# Mutations in a minibinder against a ClbS/DfsB family protein

Target, a ClbS/DfsB family four-helix bundle protein from an unclassified Burkholderia: MAIPQTRQELLDAIRTTYEKLAADLAGVPPERAREATLEGHARGTRMSAADLVAYLIGWNQLVLKWCDASAHGRPVDFPDTGYKWNELGRLAQKFYADHAHDDYPGLLHRFADVHARIVSLVERETDESLYGARWYEKYTLGRMIQFNTSSPYANARARLRKWKKAHGIT

Starting minibinder, 69 residues: ELTEEELDAILDELDEEMEELEEDDDDDDDDDDDAIKAFDRARELMWYLMALAYERRRRQRRRRRRRRR

Backbone model:
């Protein structure tokens, strides 16, 4: 089964998909990282490799924010404070803007940092806390983490590899 | 208007579709443009349907409170 059903399966999925993606991201020359020639997440839009990384950092940071609020008994604003689930295009643009001044190597470092924090978060959970009950609507905490970490990491890698091939980046 | 059961069934189907798109192994053809786009569409639709369900429940609670007053 590809969808994780245990803490260890979730950790393995997050680590493996990150490692593959990070290797491919390292192959992008920094001077090409801001070329807006990738297909964007919204139909008919474009983004850069740096925007893709910023997008992933943004979702990972939201997972950390959700879990921090929940652990301290505070209300969680889904998907984020000031955004609704039908405004994901607006949210993606916020993520790109949050990192618009980062150079590419610095951006990759930030991605590695947030990824390490996601791993630490999951390491502190248990099979029961991740999968034993609904956490948001019909979804478990483990599934919500996966939706916003390993799954988009895998999709991002496929996007990045398609783009690298189309644009002669090895 | 979708019932809660119909919405849950649609969300289950979307979750299964995303699982299929994610289950490709290490031997994946990384040039599969259709799978990349299908994942984005399924994710956007899933969250859109969650937003509709949330707003419907909020409107129903507000209408019940006004009628009780």
């Amino acid at each position: 089964m590809a969808i994780p059903q245990t803490r260890q399966e979730l950790l393995d999925a997050i680590r493996t998909t990150y490692e593959k993606l990070a290797a491919d991201l390292a192959g992008v020359p920094p001077e090409r990282a801001r070329e807006a020639t990738l297909e964007g997440h919204a139909r008919g839009t474009r983004m850069s490799a740096a925007d893709l990384v910023a997008y992933l950092i943004g979702w990972n940071q939201l997972v950390l924010k959700w879990c921090d609020a929940s652990a301290h008994g505070r209300p969680v604003d889904f998907p984020d404070t000031g955004y609704k689930w039908n405004e994901l295009g607006r949210l993606a643009q916020k993520f790109y803007a949050d990192h618009a001044h980062d150079d590419y190597p610095g951006l990759l470092h930030r991605f590695a940092d947030v990824h390490a924090r996601i791993v630490s978060l999951v390491e502190r959970e248990t099979d029961e806390s991740l999968y034993g009950a609904r956490w948001y609507e019909k979804y478990t905490l483990g599934r919500m983490i996966q939706f916003n970490t390993s799954s988009p990491y895998a999709n991002a890698r496929a996007r990045l590899r398609k783009w690298k091939k189309a644009h002669g980046i090895t | 208007e979708l019932t809660e059961e119909e919405l849950d069934a649609i969300l289950d189907e979307l979750d299964e579709e995303m699982e299929e798109l994610e289950e490709d192994d290490d031997d994946d053809d990384d040039d599969d443009d259709d799978a990349i786009k299908a994942f984005d569409r399924a994710r956007e639709l899933m969250w859109y349907l969650m937003a509709l369900a949330y707003e419907r429940r909020r409107r129903q609670r507000r209408r019940r409170r006004r009628r009780r007053r």

The target site comprised a helical surface, including W59, L88 and residues from R143 to K162, together with the N-terminus and the loops around E39, W85 and K138. The starting binder had two helices joined by an acidic loop and could not be placed reliably on the target. All structures and changes in binding described here were computed rather than measured.

## Mutant 1: D30E

D30E, in the binder's loop, was predicted to leave the stability of the complex unchanged. Glutamate kept the negative charge on a longer side chain but found no consistent partner on the target. The starting design remained the running best.

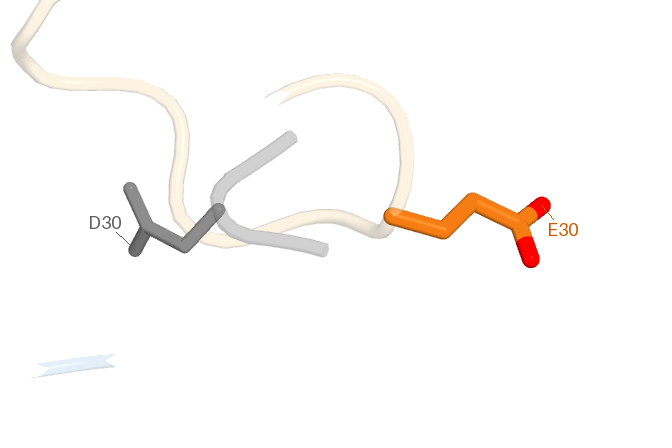
D30E, with the old binder overlaid on the new pose, the old side chain gray and the new one orange; target residues, blue in close-ups, are too distant to appear. Only one of the repeated predictions is pictured each time, with dashes for its possible hydrogen bonds; the text counts only contacts that most of the models share.

## Mutant 2: E23A

E23A, in helix 1, was expected neither to help nor to hurt and was not kept. A23 formed a backbone-to-backbone hydrogen bond with target M1, an interaction that requires no particular side chain.

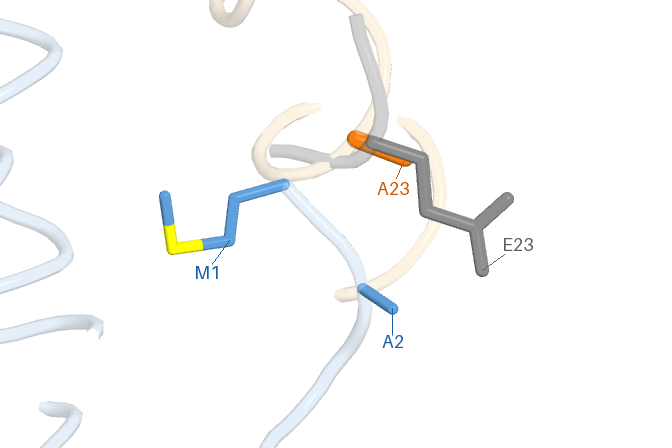
E23A beside target M1 and A2.

## Mutant 3: D26E

No change in stability was predicted for D26E, in helix 1. The binder's placement was uncertain with either acidic residue, and D26 was retained.

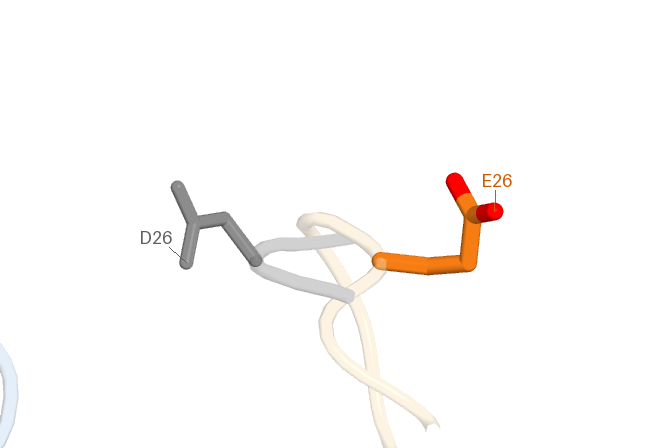
D26E, with the old binder overlaid on the new pose and no target residue near enough to draw.

## Mutant 4: R43V

R43V, in binder helix 2, was predicted to destabilize the complex and was discarded. It replaced a long, cationic side chain with a short, branched one less suited to helices. Neither version had a reliable pose, so the loss could not be traced to contacts.

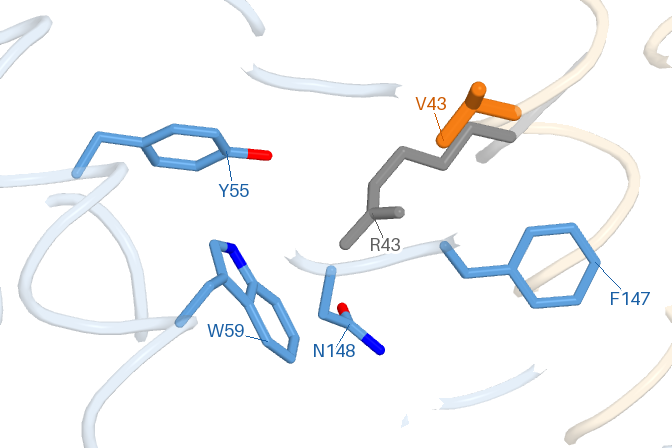
Binder R43V with target Y55, W59, F147 and N148.

## Mutant 5: D12E and D30E

Pairing D12E in helix 1 with D30E in the loop was expected to make no difference. Both mutations preserved charge, the binding mode stayed unresolved, and neither was carried forward.

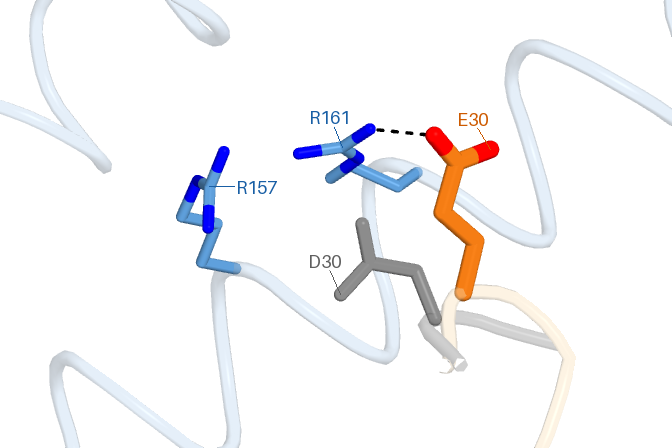
D30E in the double mutant, with target R157 and R161.

## Mutant 6: E22W and W47Y

E22W in helix 1 and W47Y in helix 2 were together predicted to be neutral. Adding one aromatic side chain while shrinking another did not settle the binder on the target, and the pair was dropped.

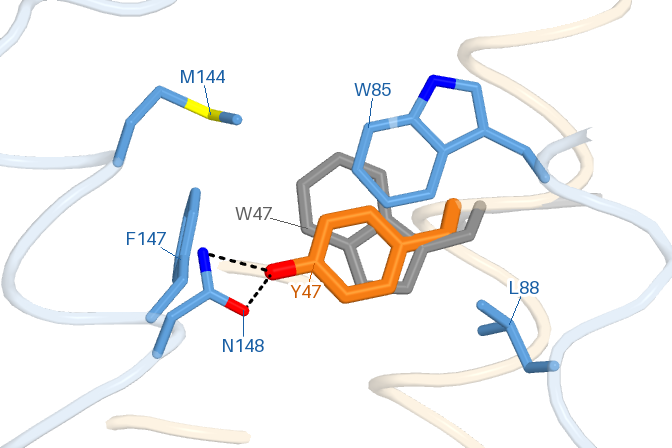
W47Y with target W85, L88, M144, F147 and N148.

## Mutant 7: E22Y and M46H

Predicted stability stayed about level with E22Y in helix 1 and M46H in helix 2. Polar rings replaced an acid and a flexible hydrophobic residue, but no dependable pose emerged. The starting design was still the running best.

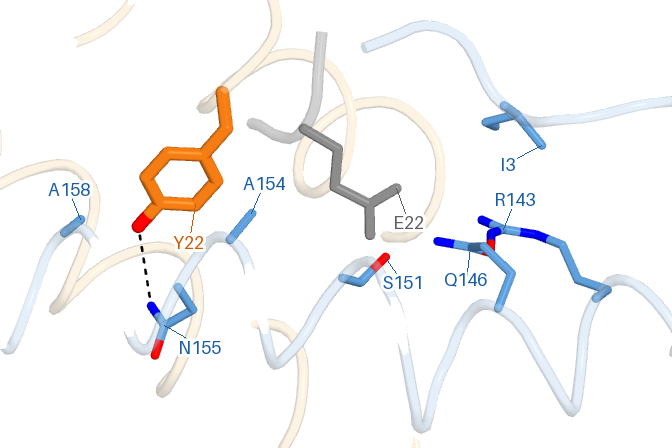
E22Y near target I3, R143, S151, A154 and N155.

## Mutant 8: F39Y

F39Y, in helix 2, was predicted to stabilize the complex. Whereas the parent had no defined pose, binder Y39 lay against target S151 and N155 and hydrogen-bonded to S151. Tyrosine adds only a hydroxyl to phenylalanine, which probably made the ring a better match for these polar residues. This mutant became the running best.

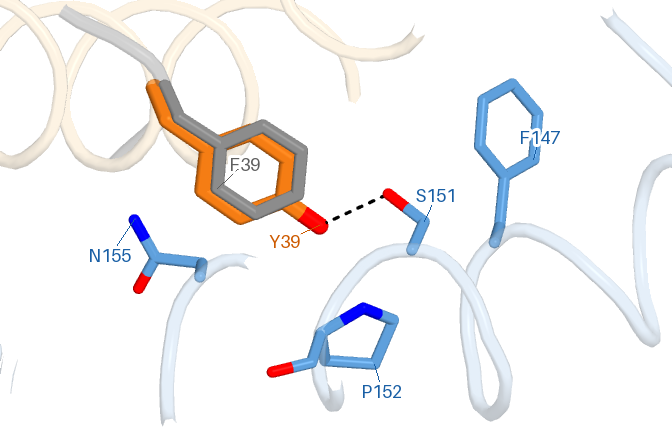
F39Y with target F147, S151, P152 and N155.

## Mutant 9: D30E

In the F39Y background, the loop mutation D30E had no predicted effect on stability and was not kept. D30 had only grazed target R161, and E30 made no lasting contact, suggesting that this position contributed little to the interface.

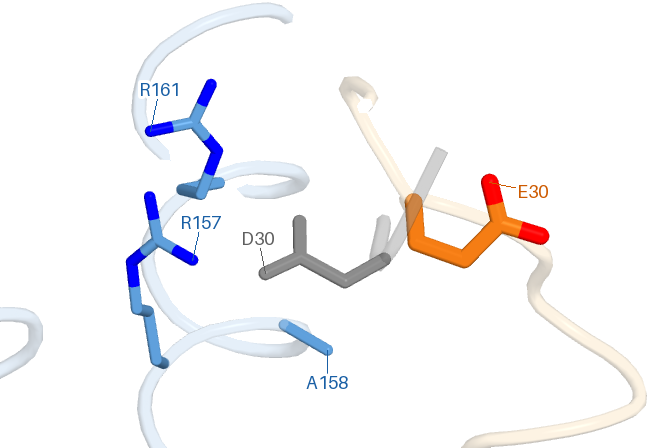
D30E with target R157, A158 and R161.

## Mutant 10: E22V

The helix 1 mutation E22V was expected to help. E22 had rested against target I3 and S151, with a salt bridge to R143 and a hydrogen bond to S151. V22 instead sat against target A154 and N155. Elsewhere, the backbone of binder D15 gained a hydrogen bond to target R143, while binder E19 gained packing against R143 and a backbone-to-backbone hydrogen bond with target M1. Binder Y39 lost its hydrogen bond to S151.

A compact nonpolar side chain may have suited the surface at A154 while letting other helix 1 residues engage R143. The bulkier tryptophan and tyrosine had brought no gain here, although both were tried alongside other mutations and before F39Y. E22V was carried forward.

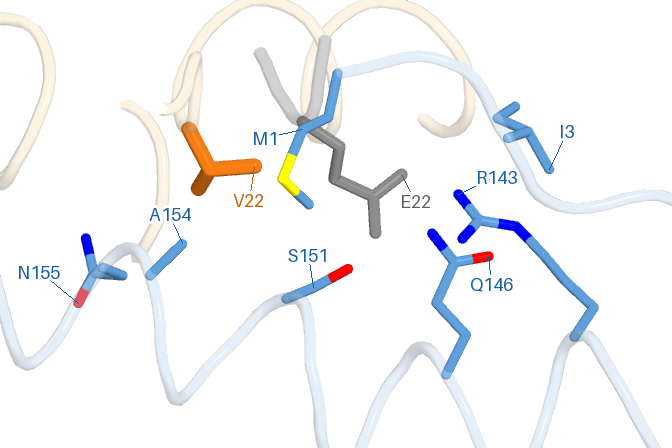
E22V with target M1, I3, R143, S151, A154 and N155.

## Mutant 11: W47G

W47G, in helix 2, was predicted to make the complex more stable. W47 had packed against target W85, L88, Y136, M144 and F147, whereas G47 only brushed W85, N86 and L88. Binder M50 gave up its contact with target E137 and, along with binder A51, came to lie against W85. The backbone of binder D24 also gained a hydrogen bond to target K20.

Removing a well-packed tryptophan is usually costly, and glycine tends to weaken helices. One interpretation is that the large ring had kept the next helical turn away from W85. Tyrosine, also bulky, had given no gain in mutant 6. W47G joined the running best.

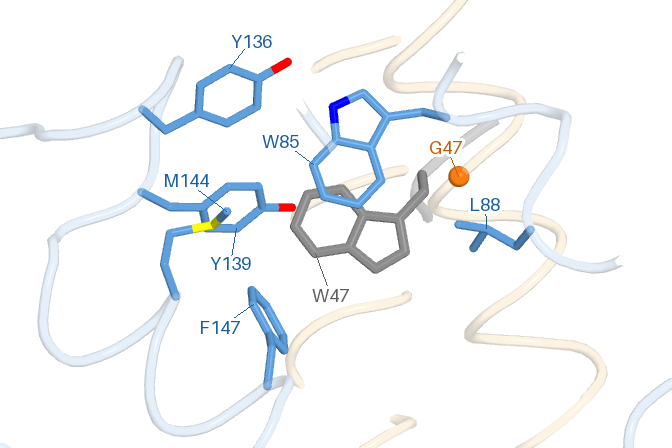
W47G with target W85, L88, Y136, Y139, M144 and F147.

## Mutant 12: K37R

Neither benefit nor harm was expected from K37R, in helix 2. Both side chains formed a salt bridge with target E39. Arginine added packing against E39 but brought its positive charge near target K162, and the two effects may have cancelled. K37 was retained.

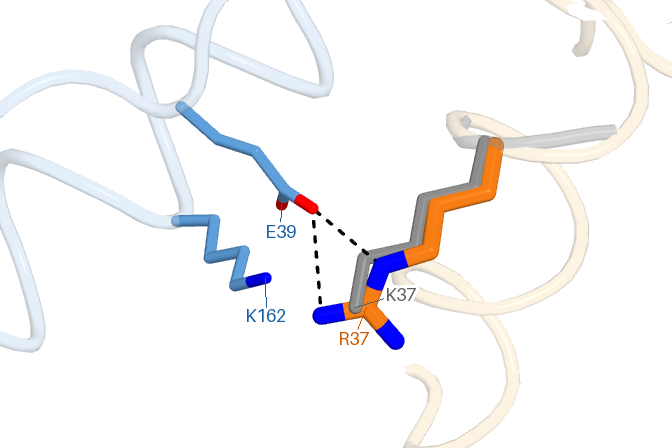
K37R with target E39 and K162.

## Mutant 13: D27T

The loop mutation D27T left predicted stability about the same and was not adopted. Neither residue engaged the target consistently, which probably explains why removing the charge mattered little.

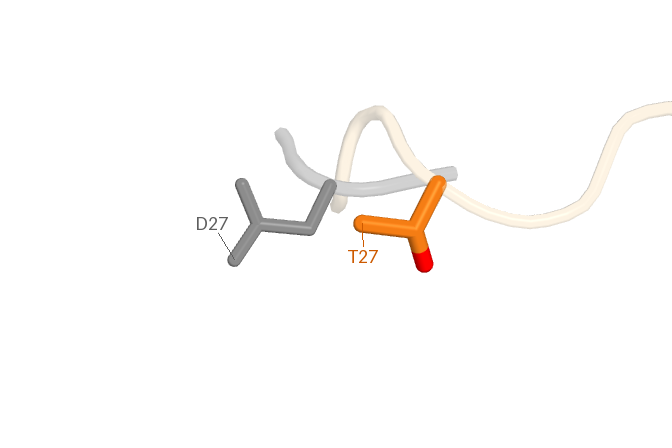
D27T, with no target residue close enough to show.

## Mutant 14: L11V and E20A

Together, L11V and E20A, both in helix 1, were expected to hurt. L11 had packed against target K138, but the shorter V11 scarcely reached K138 and Y139. Position 20 made only glancing contact with target M1 before and after. Binder D15 gained packing against target Y139, while helix 2 lost the contacts of Y39 with target S151 and M46 with target F147.

Leucine's reach toward the aliphatic part of K138 may have helped seat both helices, although the two mutations were not tested separately. Both were discarded.

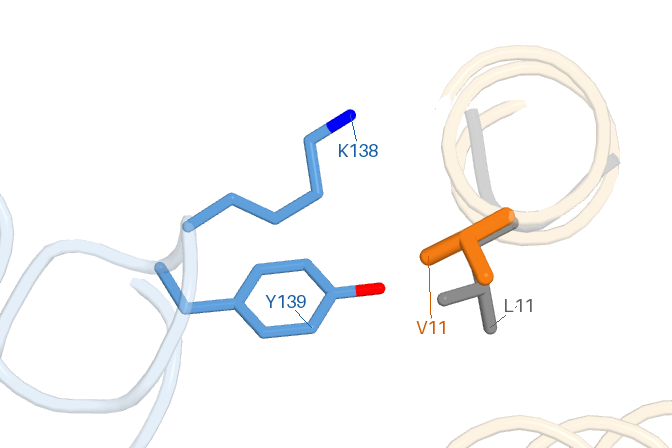
L11V with target K138 and Y139.

## Mutant 15: D24L and I36Y

The combination of D24L in helix 1 and I36Y in helix 2 was predicted to stabilize the complex. D24 had touched target M1 and hydrogen-bonded through its backbone to K20, whereas L24 had no regular partner. Y36 kept the contacts of I36 with target A158 and R159 and extended them to E39 and K162. Binder K37 gained packing against E39, and binder D40 gained a hydrogen bond to target N155. Binder E19 and V22 lost backbone hydrogen bonds with M1, and V22 no longer packed against it.

A tyrosine ring can lie along the aliphatic stems of charged side chains while tolerating their polar ends. That made Y36 a plausible contributor, but no mutant separated its effect from that of L24. Both entered the running best.

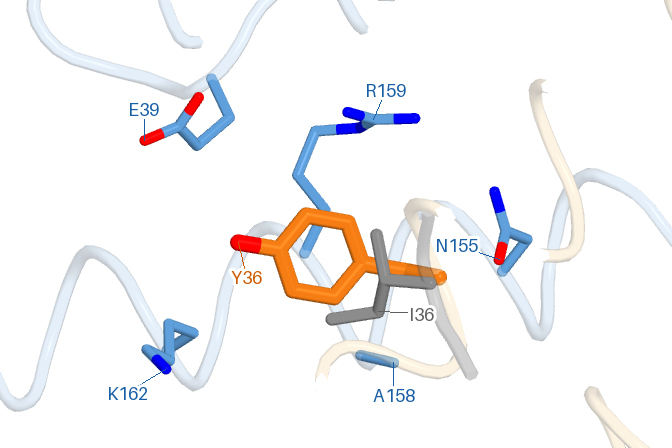
I36Y with target E39, N155, A158, R159 and K162.

## Mutant 16: R43W

R43W, in binder helix 2, was predicted to be neutral. The arginine had lain against target W59 and hydrogen-bonded to N148 and the backbone of F147. Tryptophan exchanged those bonds for broader packing against W59, W85, L88 and F147. Binder M18 also gained contact with F147, and the backbone of binder Y36 gained a hydrogen bond to target N155.

The new contacts apparently compensated for the lost bonds. Given the earlier loss with valine, this position may need a side chain large enough to reach the target's aromatic residues. The arginine was kept.

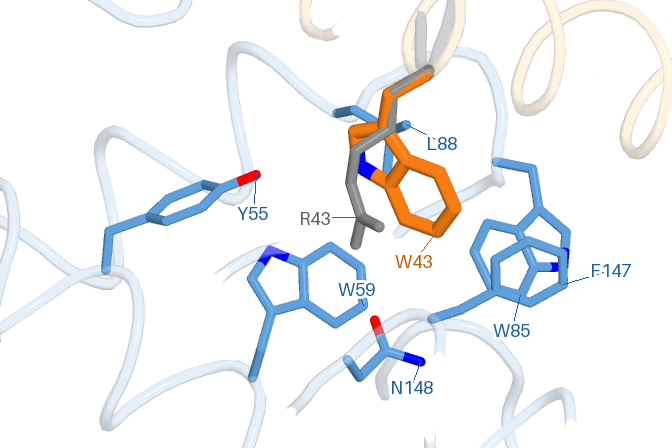
Binder R43W with target Y55, W59, W85, L88, F147 and N148.

## The design with E22V, D24L, I36Y, F39Y and W47G

Best design overall: ELTEEELDAILDELDEEMEELVELDDDDDDDDDDAYKAYDRARELMGYLMALAYERRRRQRRRRRRRRR

This design was predicted to form a far more stable complex than the starting binder, and its interface was modelled with confidence.

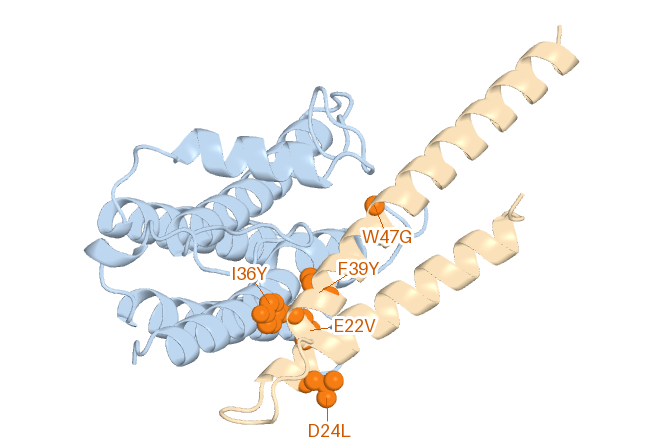
The whole final complex, with the target pale blue, the binder pale orange and side chains that differ from the start as orange spheres.

## What the predictions favored

Along binder helix 1, the predictions favored a design with acidic residues facing the target's basic ones: D8 and D12 at K138, D15 and E19 at R143, and D26 at K20. Nonpolar contacts came from binder L11 against target K138 and the compact V22 against target A154 and N155. In the loop, binder D34 paired with target K162, whereas mutations at positions 27 and 30 made no difference.

Along helix 2, the favored design placed tyrosines against polar or charged surfaces: Y39 at target S151 and N155, and Y36 at target E39, A158, R159 and K162. Binder K37, D40 and R57 formed salt bridges with target E39, R159 and E137, respectively. Binder position 43 accepted a large residue, either arginine or tryptophan. Glycine was preferred to tryptophan at 47, with neighboring M46, M50 and A51 covering the target's aromatic patch around W85 and F147. Many of these contacts were never tested individually.

The predictions argued against valine at binder position 43, bulk at 47, glutamate at 22, and shortening L11 and E20 together.